# Minibinder variants against a Burkholderia DUF469 domain-containing protein

Target, a DUF469 domain-containing protein from Burkholderia: MSQGHNRRQRKKLHIGEFQELAFNATAHYRNEMTDLERGELIDAFIDFVEANGLLTVASADEGIGAYVISGAPRGTTTDADRELVRGWLAARPELSDVKVSEFSDAWYPEA

Starting design, a 71-residue minibinder: ERRWFQARVEAVADLLRSEDDYTVEVSEDGRRAFLTFPSERVAISIPPGRRLDADFDPSDPDALLEVFEDQ

Co-folded model of the target and the binder:
């Protein structure tokens, strides 16, 4: 169990109890989207994400895809955050096939 | 080391490095960057510490990628 890391080191390195989790979310368009519609979709998405204390890098091309992390100091994403994002995407009439990934480590993602 | 290894962040970085024809808008409160490429629109949340950074240049791919480097 001893790893040679104390609590201060684990906090600085974002490991152990200080691990930060992230996730991806994707969805497809039901129909072709204009550039304006894609812009409006991604603007609405980032509004929602930030209103819920999250941050994202998101793109809207042939569908919407997003990488989501917590915006809270020393925070991490949770299953509640995954469900908030899933619910928003599922409620959009222009989107289908919504998928929200399992967690990955925001600092040390596996290959 | 870097927090944003995910393929989506890297794909945006590749677009920024390879595409000349895009526009960048930063919101008035500095909370977001919007990039409009010919084929897609990208939105990026800017962490609070970076919003006050006088050196932040949203047209620089490395600056945008660093958005998730420290929190």
């Amino acid at each position: 169990m001893s790893q040679g890391h104390n609590r201060r080191q684990r906090k600085k390195l974002h490991i152990g109890e200080f691990q930060e989790l992230a996730f991806n979310a994707t969805a497809h368009y039901r129909n072709e989207m204009t550039d304006l519609e894609r812009g409006e979709l991604i603007d609405a998405f980032i509004d929602f994400v930030e209103a819920n204390g999250l941050l994202t890098v998101a793109s809207a091309d042939e569908g919407i895809g997003a990488y989501v992390i917590s915006g809270a100091p020393r925070g991490t994403t949770t299953d509640a955050d995954r469900e908030l994002v899933r619910g928003w995407l599922a409620a959009r009439p222009e989107l289908s096939d919504v998928k929200v990934s399992e967690f990955s480590d925001a600092w040390y993602p596996e290959a | 080391e870097r927090r944003w290894f995910q393929a989506r962040v890297e794909a945006v970085a590749d677009l920024l490095r390879s595409e000349d024809d895009y526009t960048v808008e930063v919101s008035e409160d500095g909370r977001r960057a919007f990039l409009t490429f010919p084929s897609e629109r990208v939105a990026i949340s800017i962490p609070p510490g970076r919003r006050l950074d006088a050196d932040f240049d949203p047209s620089d791919p490395d600056a945008l990628l660093e958005v998730f480097e420290d929190q």

## The site

In the starting design, the binder's third strand pairs with a target strand, making backbone hydrogen bonds from binder residues 41, 43 and 45 to the target's Ala60, Ala58 and Thr56. Alongside runs a target helix that presents hydrophobic Ile42 and Ile46 among acidic Asp43, Asp47 and Glu50. Near the binder's N-terminus, Arg3 reaches the target's loop residues Glu20 and Trp107.

All structures and binding effects described here are predicted by a model, and none is an experimental result. Each variant carries one substitution in the binder and is compared with the working design, the best sequence up to that point.

## The strand pairing and its surroundings

The first variant changes alanine 43 to leucine in the third strand. Ala43 rests against the target's Ile42 and shares a backbone hydrogen bond with its Ala58. The variant is predicted to bind worse, and the model finds no reliable placement for it. Leucine is probably too large for the space between the paired strands and the target helix.

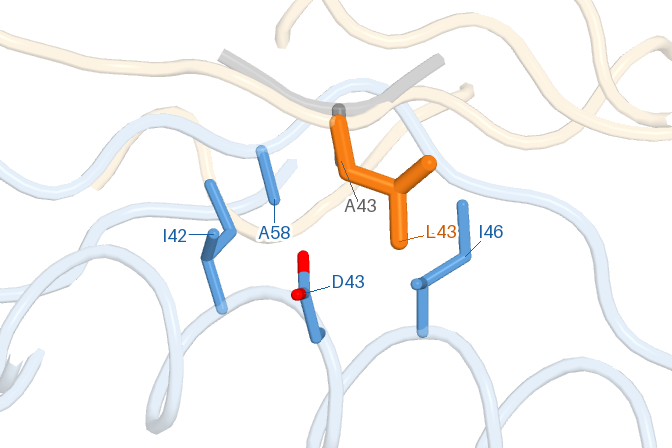
Alanine 43 to leucine, laid onto the earlier design's pose, with the old side chain gray, the new one orange and target residues Ile42, Asp43, Ile46 and Ala58 blue. Each close-up shows one of several predicted models, with close polar atoms joined by dashes; the description keeps to bonds found in a majority of the models.

Further along that strand comes serine 45 to glutamine. Ser45 hydrogen bonds to the target's Glu50 and Thr56 backbone and touches its Leu55. Predicted binding is about the same, so serine stays. Gln45 keeps the Thr56 bonds and the Leu55 contact, and trades Glu50 for the target's Ile46 and a hydrogen bond to its Leu54 backbone, apparently an even exchange.

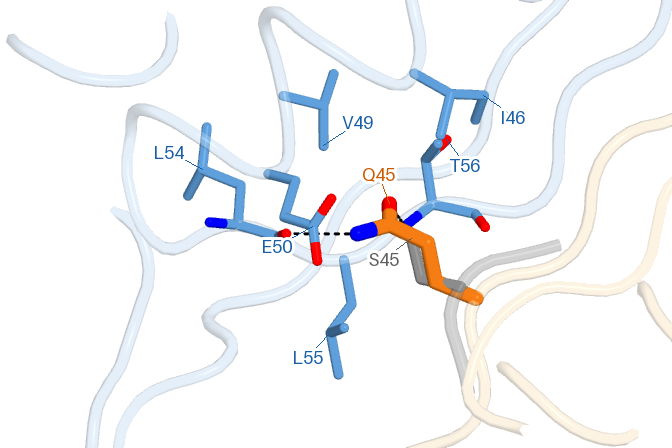
Serine 45 to glutamine, with target residues Ile46, Glu50, Leu54, Leu55 and Thr56.

Valine 12 to tryptophan enlarges a residue in the binder's first helix that only grazes the target's Val57. This variant underperforms in silico. It has no dependable bound structure, which may mean that the bulky ring cannot fit beside the target strand.

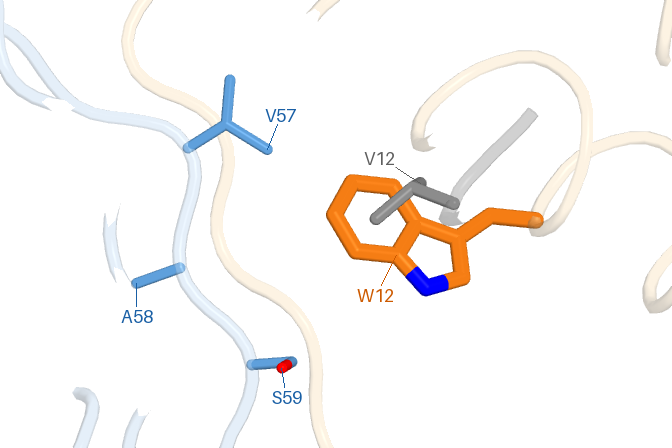
Valine 12 to tryptophan, with target residues Val57, Ala58 and Ser59.

Glutamate 40 to glycine removes a third-strand side chain that lies against the target's Asp61, close to a like charge. By the model, the variant is less likely to bind, and its position on the target becomes uncertain. Glycine is flexible and a poor strand former, which could cost more than relieving the repulsion gains.

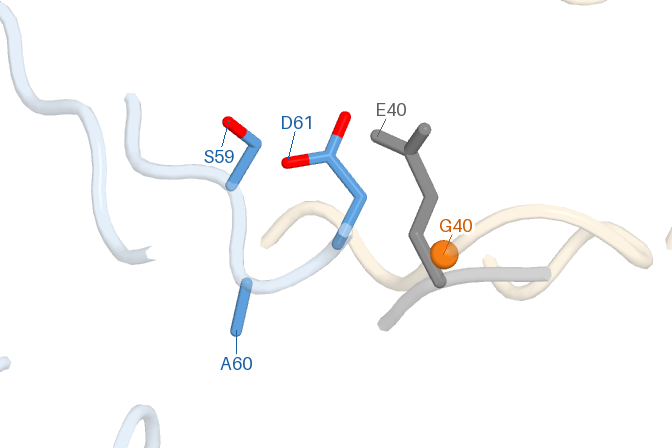
Glutamate 40 to glycine, with target residues Ser59, Ala60 and Asp61.

Serine 45 to tyrosine revisits the residue that meets the target's Glu50, Leu55 and Thr56. The prediction is for worse binding, with no well-defined complex. Since glutamine is tolerated here, the likely problem is the rigid, broad ring, which cannot bend around its neighbours as a flexible chain can.

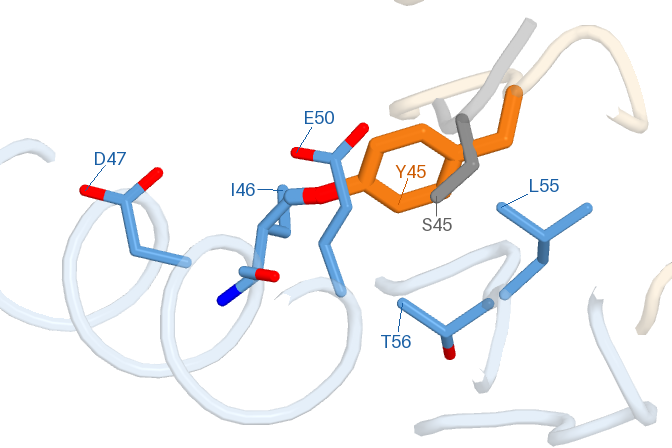
Serine 45 to tyrosine, with target residues Ile46, Asp47, Glu50, Leu55 and Thr56.

Glutamine 6 to lysine adds a positive charge to the first helix, at a position with no lasting target contact. The variant performs about equally in silico and is not kept. Lys6 also stays clear of the target, which probably explains the indifference. Elsewhere, the binder's Arg8 gains a hydrogen bond to the target's Asn24.

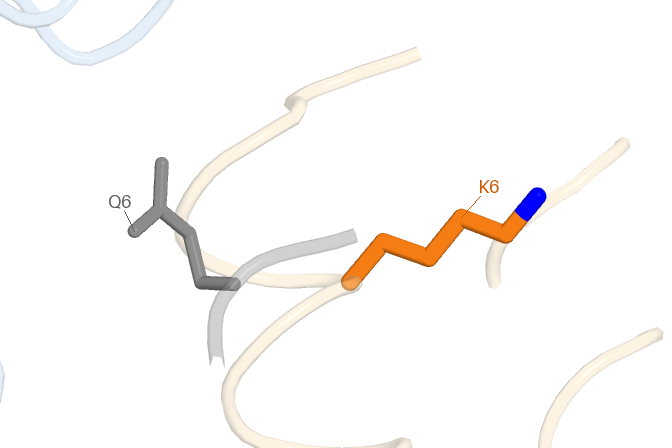
Glutamine 6 to lysine, with the old binder laid onto the new pose and no target residue near enough to draw.

Arginine 32 to proline falls in the second strand. Arg32 lies across the target's Ile46 and forms salt bridges with its Asp47 and Glu50. The variant is less likely to bind, by the model, which cannot settle on a docked arrangement. Proline removes the complementary charge and a backbone hydrogen bond donor, so lost salt bridges and a distorted strand are both plausible causes.

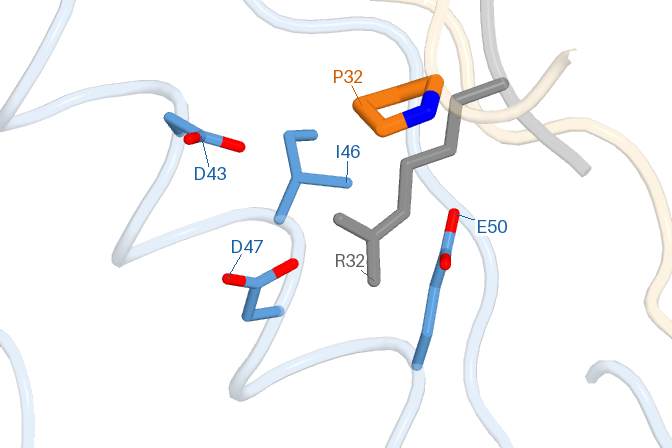
Arginine 32 to proline, with target residues Asp43, Ile46, Asp47 and Glu50.

## The N-terminal loop and first helix

Arginine 2 to proline alters the loop ahead of the first helix, where Arg2 just brushes the target's Trp107. The variant outperforms the starting design in silico and becomes the working design. Pro2 touches Trp107 just as lightly. The bond from binder Arg8 to target Asn24 appears again, but it brings no benefit in the Lys6 variant, so the contacts do not explain the gain. Proline may help by stiffening the entry to the helix.

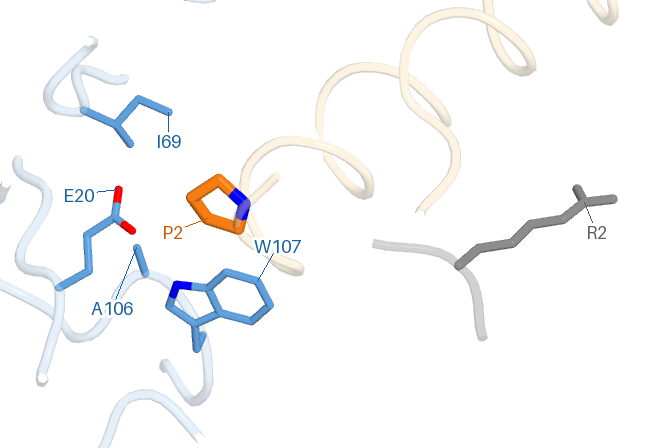
Arginine 2 to proline, with the old binder laid onto the new pose, near target residues Glu20, Ile69, Ala106 and Trp107.

Next is tryptophan 4 to glutamine, early in the first helix. In the working design, Trp4 sits against the target's Tyr67, Ala106 and Pro109, with a backbone hydrogen bond to Ala106. The variant is predicted to bind far better, and Gln4 is carried forward with Pro2.

Gln4 keeps the backbone bond and lies along the target's Ala106, Trp107 and Tyr108. The binder's Arg3 adds its own backbone bond to Ala106, while its Arg8 loses the bond to target Asn24. A slimmer, polar side chain may let the N-terminus settle more closely against this target loop.

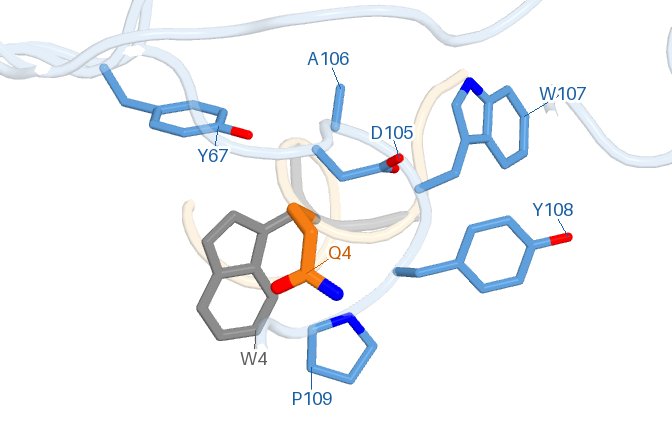
Tryptophan 4 to glutamine, with the target's Tyr67 and its residues Asp105 through Pro109.

Valine 12 to leucine modestly lengthens the helix residue at the edge of the target's Val57. It underperforms the working design in silico. Leu12 makes no firmer contact, and the binder's N-terminus rearranges: Pro2 loses contact with target Ile69, Ala106 and Trp107, while Arg3, Gln4 and Phe5 gain target Glu20, Pro109 and Leu55, respectively. Together with the tryptophan result, this suggests that extra bulk here disturbs the seating of the helix.

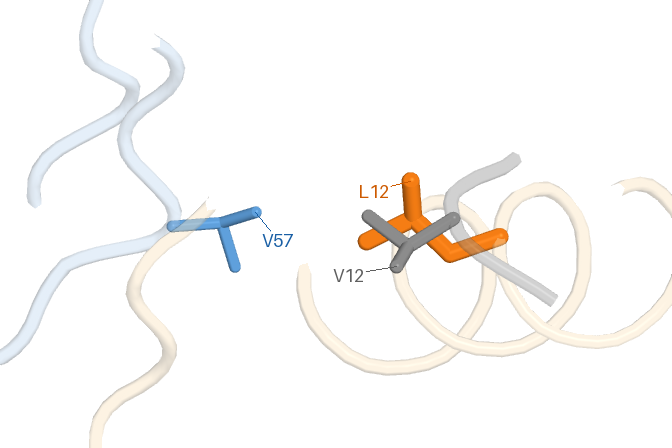
Valine 12 to leucine, with target residue Val57.

## The third strand and the helix face

Arginine 41 to isoleucine returns to the third strand. Arg41 touches the target's Arg38 and Gly39, hydrogen bonds to its Asp35 backbone and pairs with its Ala60. The model rates this variant more likely to bind, and Ile41 joins the working design.

Ile41 retains only the Arg38 contact and the Ala60 pairing. Elsewhere, binder Phe5 gains target Leu55, while binder Gln4 and Glu40 lose target Trp107 and Ser59, respectively. A beta-branched residue favors strand geometry, and removing a positive charge beside the target's Arg38 may also help.

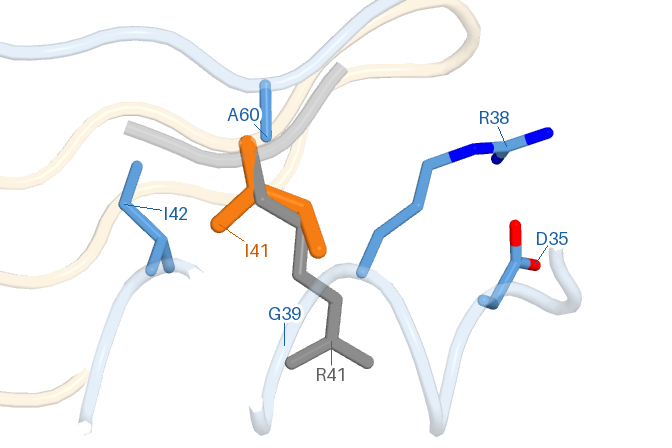
Arginine 41 to isoleucine, with target residues Asp35, Arg38, Gly39, Ile42 and Ala60.

Arginine 8 to histidine changes a first-helix residue that leans on the target's Val57 and Tyr67. The variant is predicted to bind worse. His8 touches the same residues, so the contacts offer no explanation, though a short ring may cover this surface less well than arginine's long chain.

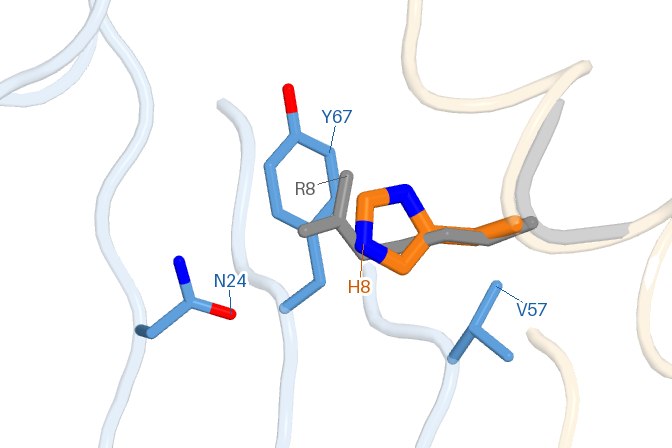
Arginine 8 to histidine, with target residues Asn24, Val57 and Tyr67.

Arginine 8 to valine puts a small hydrophobic residue where arginine meets the same target pair, Val57 and Tyr67. This variant also underperforms in silico. Val8 keeps both partners, while contact with the target's Leu55 passes from binder Phe5 to binder Pro47. Both replacements sacrifice length and charge and are weaker helix formers than arginine, any of which could matter.

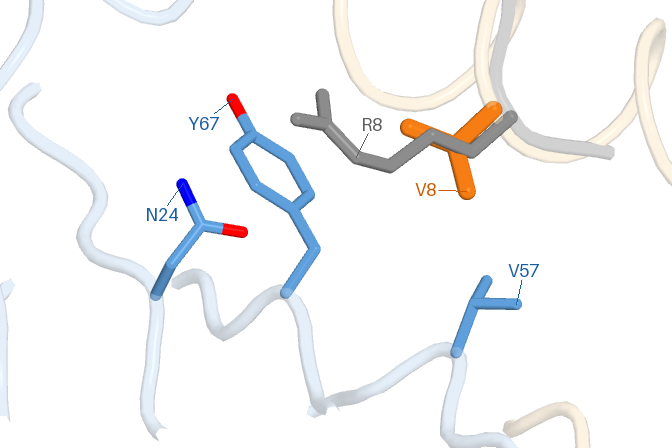
Arginine 8 to valine, with target residues Asn24, Val57 and Tyr67.

## Loops and flanking contacts

Arginine 3 to phenylalanine replaces the loop residue that forms a salt bridge with the target's Glu20 and rests on its Trp107. By the model, binding becomes less likely. Phe3 touches the target's Glu20, Ile69, Ala106 and Trp107, but the broader packing apparently fails to repay the lost charge pair.

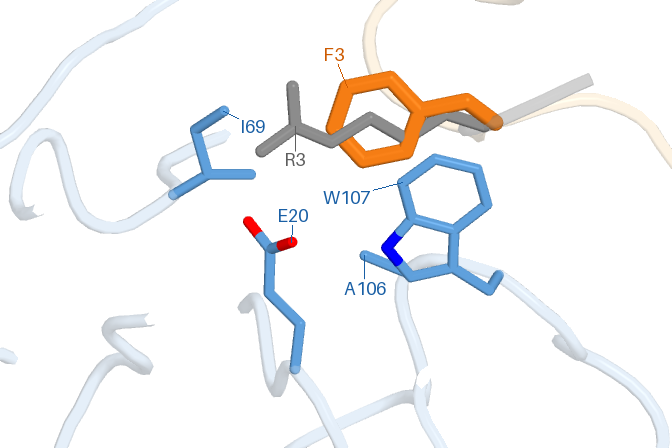
Arginine 3 to phenylalanine, with target residues Glu20, Ile69, Ala106 and Trp107.

Proline 47 to serine lies in the loop after the third strand, where Pro47 has only glancing contact with the target's Leu55. Predicted binding is worse. Ser47 makes the same marginal contact, so the cause may lie within the binder, whose loop loses proline's restraint.

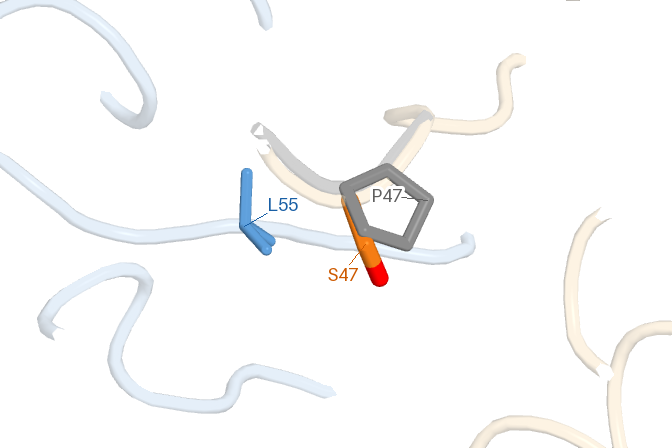
Proline 47 to serine, with target residue Leu55.

Phenylalanine 34 to threonine removes a second-strand ring that covers the target's Asp43 and Ile46. The variant is about as likely to bind, by the model, and Phe34 stays. Thr34 scarcely reaches Asp43, and the binder's Arg32 loses its packing against target Asp47 and Glu50. That packing may contribute little, or threonine's preference for strands may offset the loss.

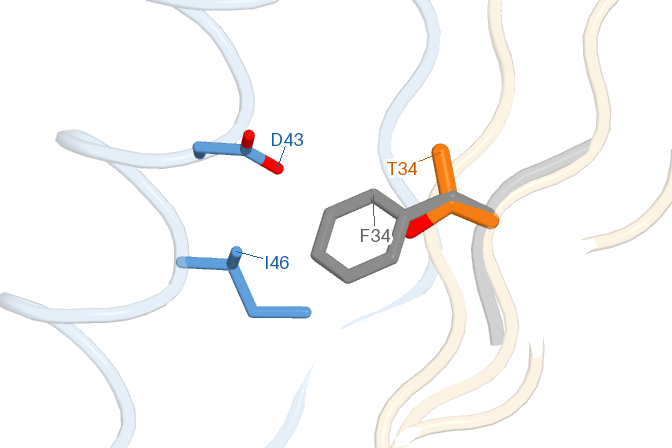
Phenylalanine 34 to threonine, with target residues Asp43 and Ile46.

Phenylalanine 5 to tryptophan enlarges the first-helix ring that sits on a mostly hydrophobic target patch of Leu55, Thr56, Val57, Tyr67 and Ile69. The variant underperforms in silico. Trp5 has the same partners, leaving the reason unclear, although the patch may simply fit the smaller ring better.

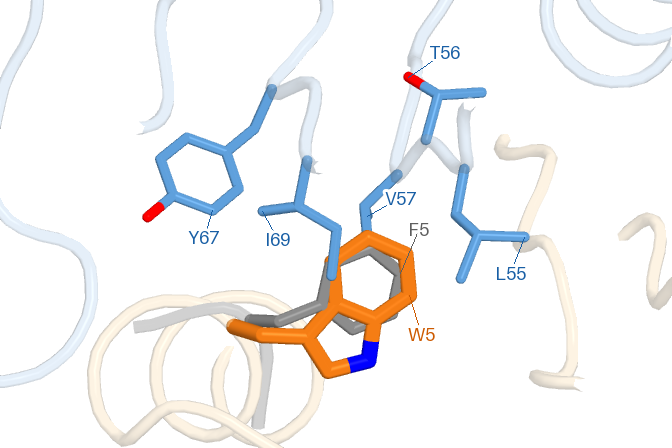
Phenylalanine 5 to tryptophan, with target residues Leu55, Thr56, Val57, Tyr67 and Ile69.

Glutamine 4 to glutamate adds a charge with little change in shape. Gln4 now touches the target's Ala106 and Pro109 and holds the backbone bond to Ala106. Predicted binding is essentially unchanged, and glutamine is retained. Glu4 keeps that bond and meets target Tyr67 and Pro109, while binder Arg8 regains its bond to target Asn24. Size and polarity seem to matter more here than charge.

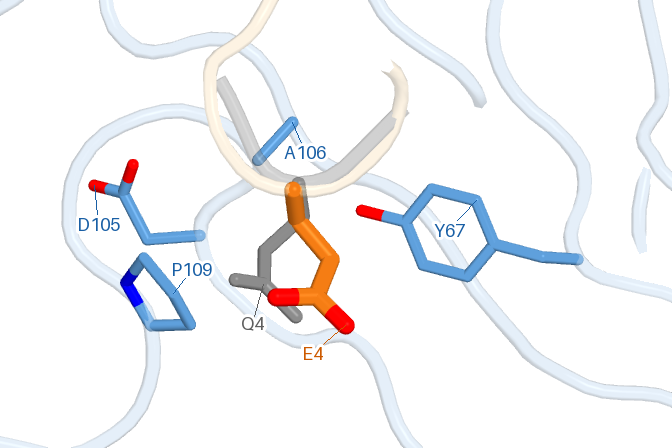
Glutamine 4 to glutamate, with target residues Tyr67, Asp105, Ala106 and Pro109.

## The whole interface

The best design combines arginine 2 to proline, tryptophan 4 to glutamine and arginine 41 to isoleucine. It is predicted to bind far better than the starting design, and its interface is modelled with confidence.

Final design: EPRQFQARVEAVADLLRSEDDYTVEVSEDGRRAFLTFPSEIVAISIPPGRRLDADFDPSDPDALLEVFEDQ

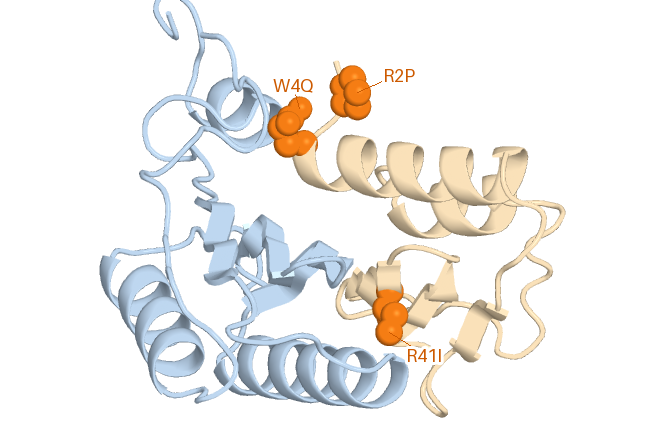
The final complex, with the target pale blue, the binder pale orange and the side chains that differ from the start as orange spheres.

## What this target wants from a binder

The predictions favor a binder strand that pairs with the target's Thr56, Ala58 and Ala60. On that strand they prefer isoleucine to arginine at position 41, a small residue at 43, and a small or flexible polar one at 45, while Ile44 covers target Val57. Next to the strand, binder Arg32 complements the acidic target helix, and the ring at 34 appears dispensable.

At the binder's N-terminus, the predictions favor proline at 2, arginine at 3 to pair with target Glu20, and glutamine or glutamate at 4 beside target Ala106. The target patch around Val57 and Tyr67 is best served, among the residues tried, by phenylalanine at 5 and arginine at 8.

The model disfavors extra bulk at binder positions 5, 12 and 43, aromatic rings at 3, 4 and 45, and shorter residues at 8. Backbone preferences also seem to count: proline suits loop positions 2 and 47, whereas proline at 32 and glycine at 40, both in strands, are predicted to weaken binding.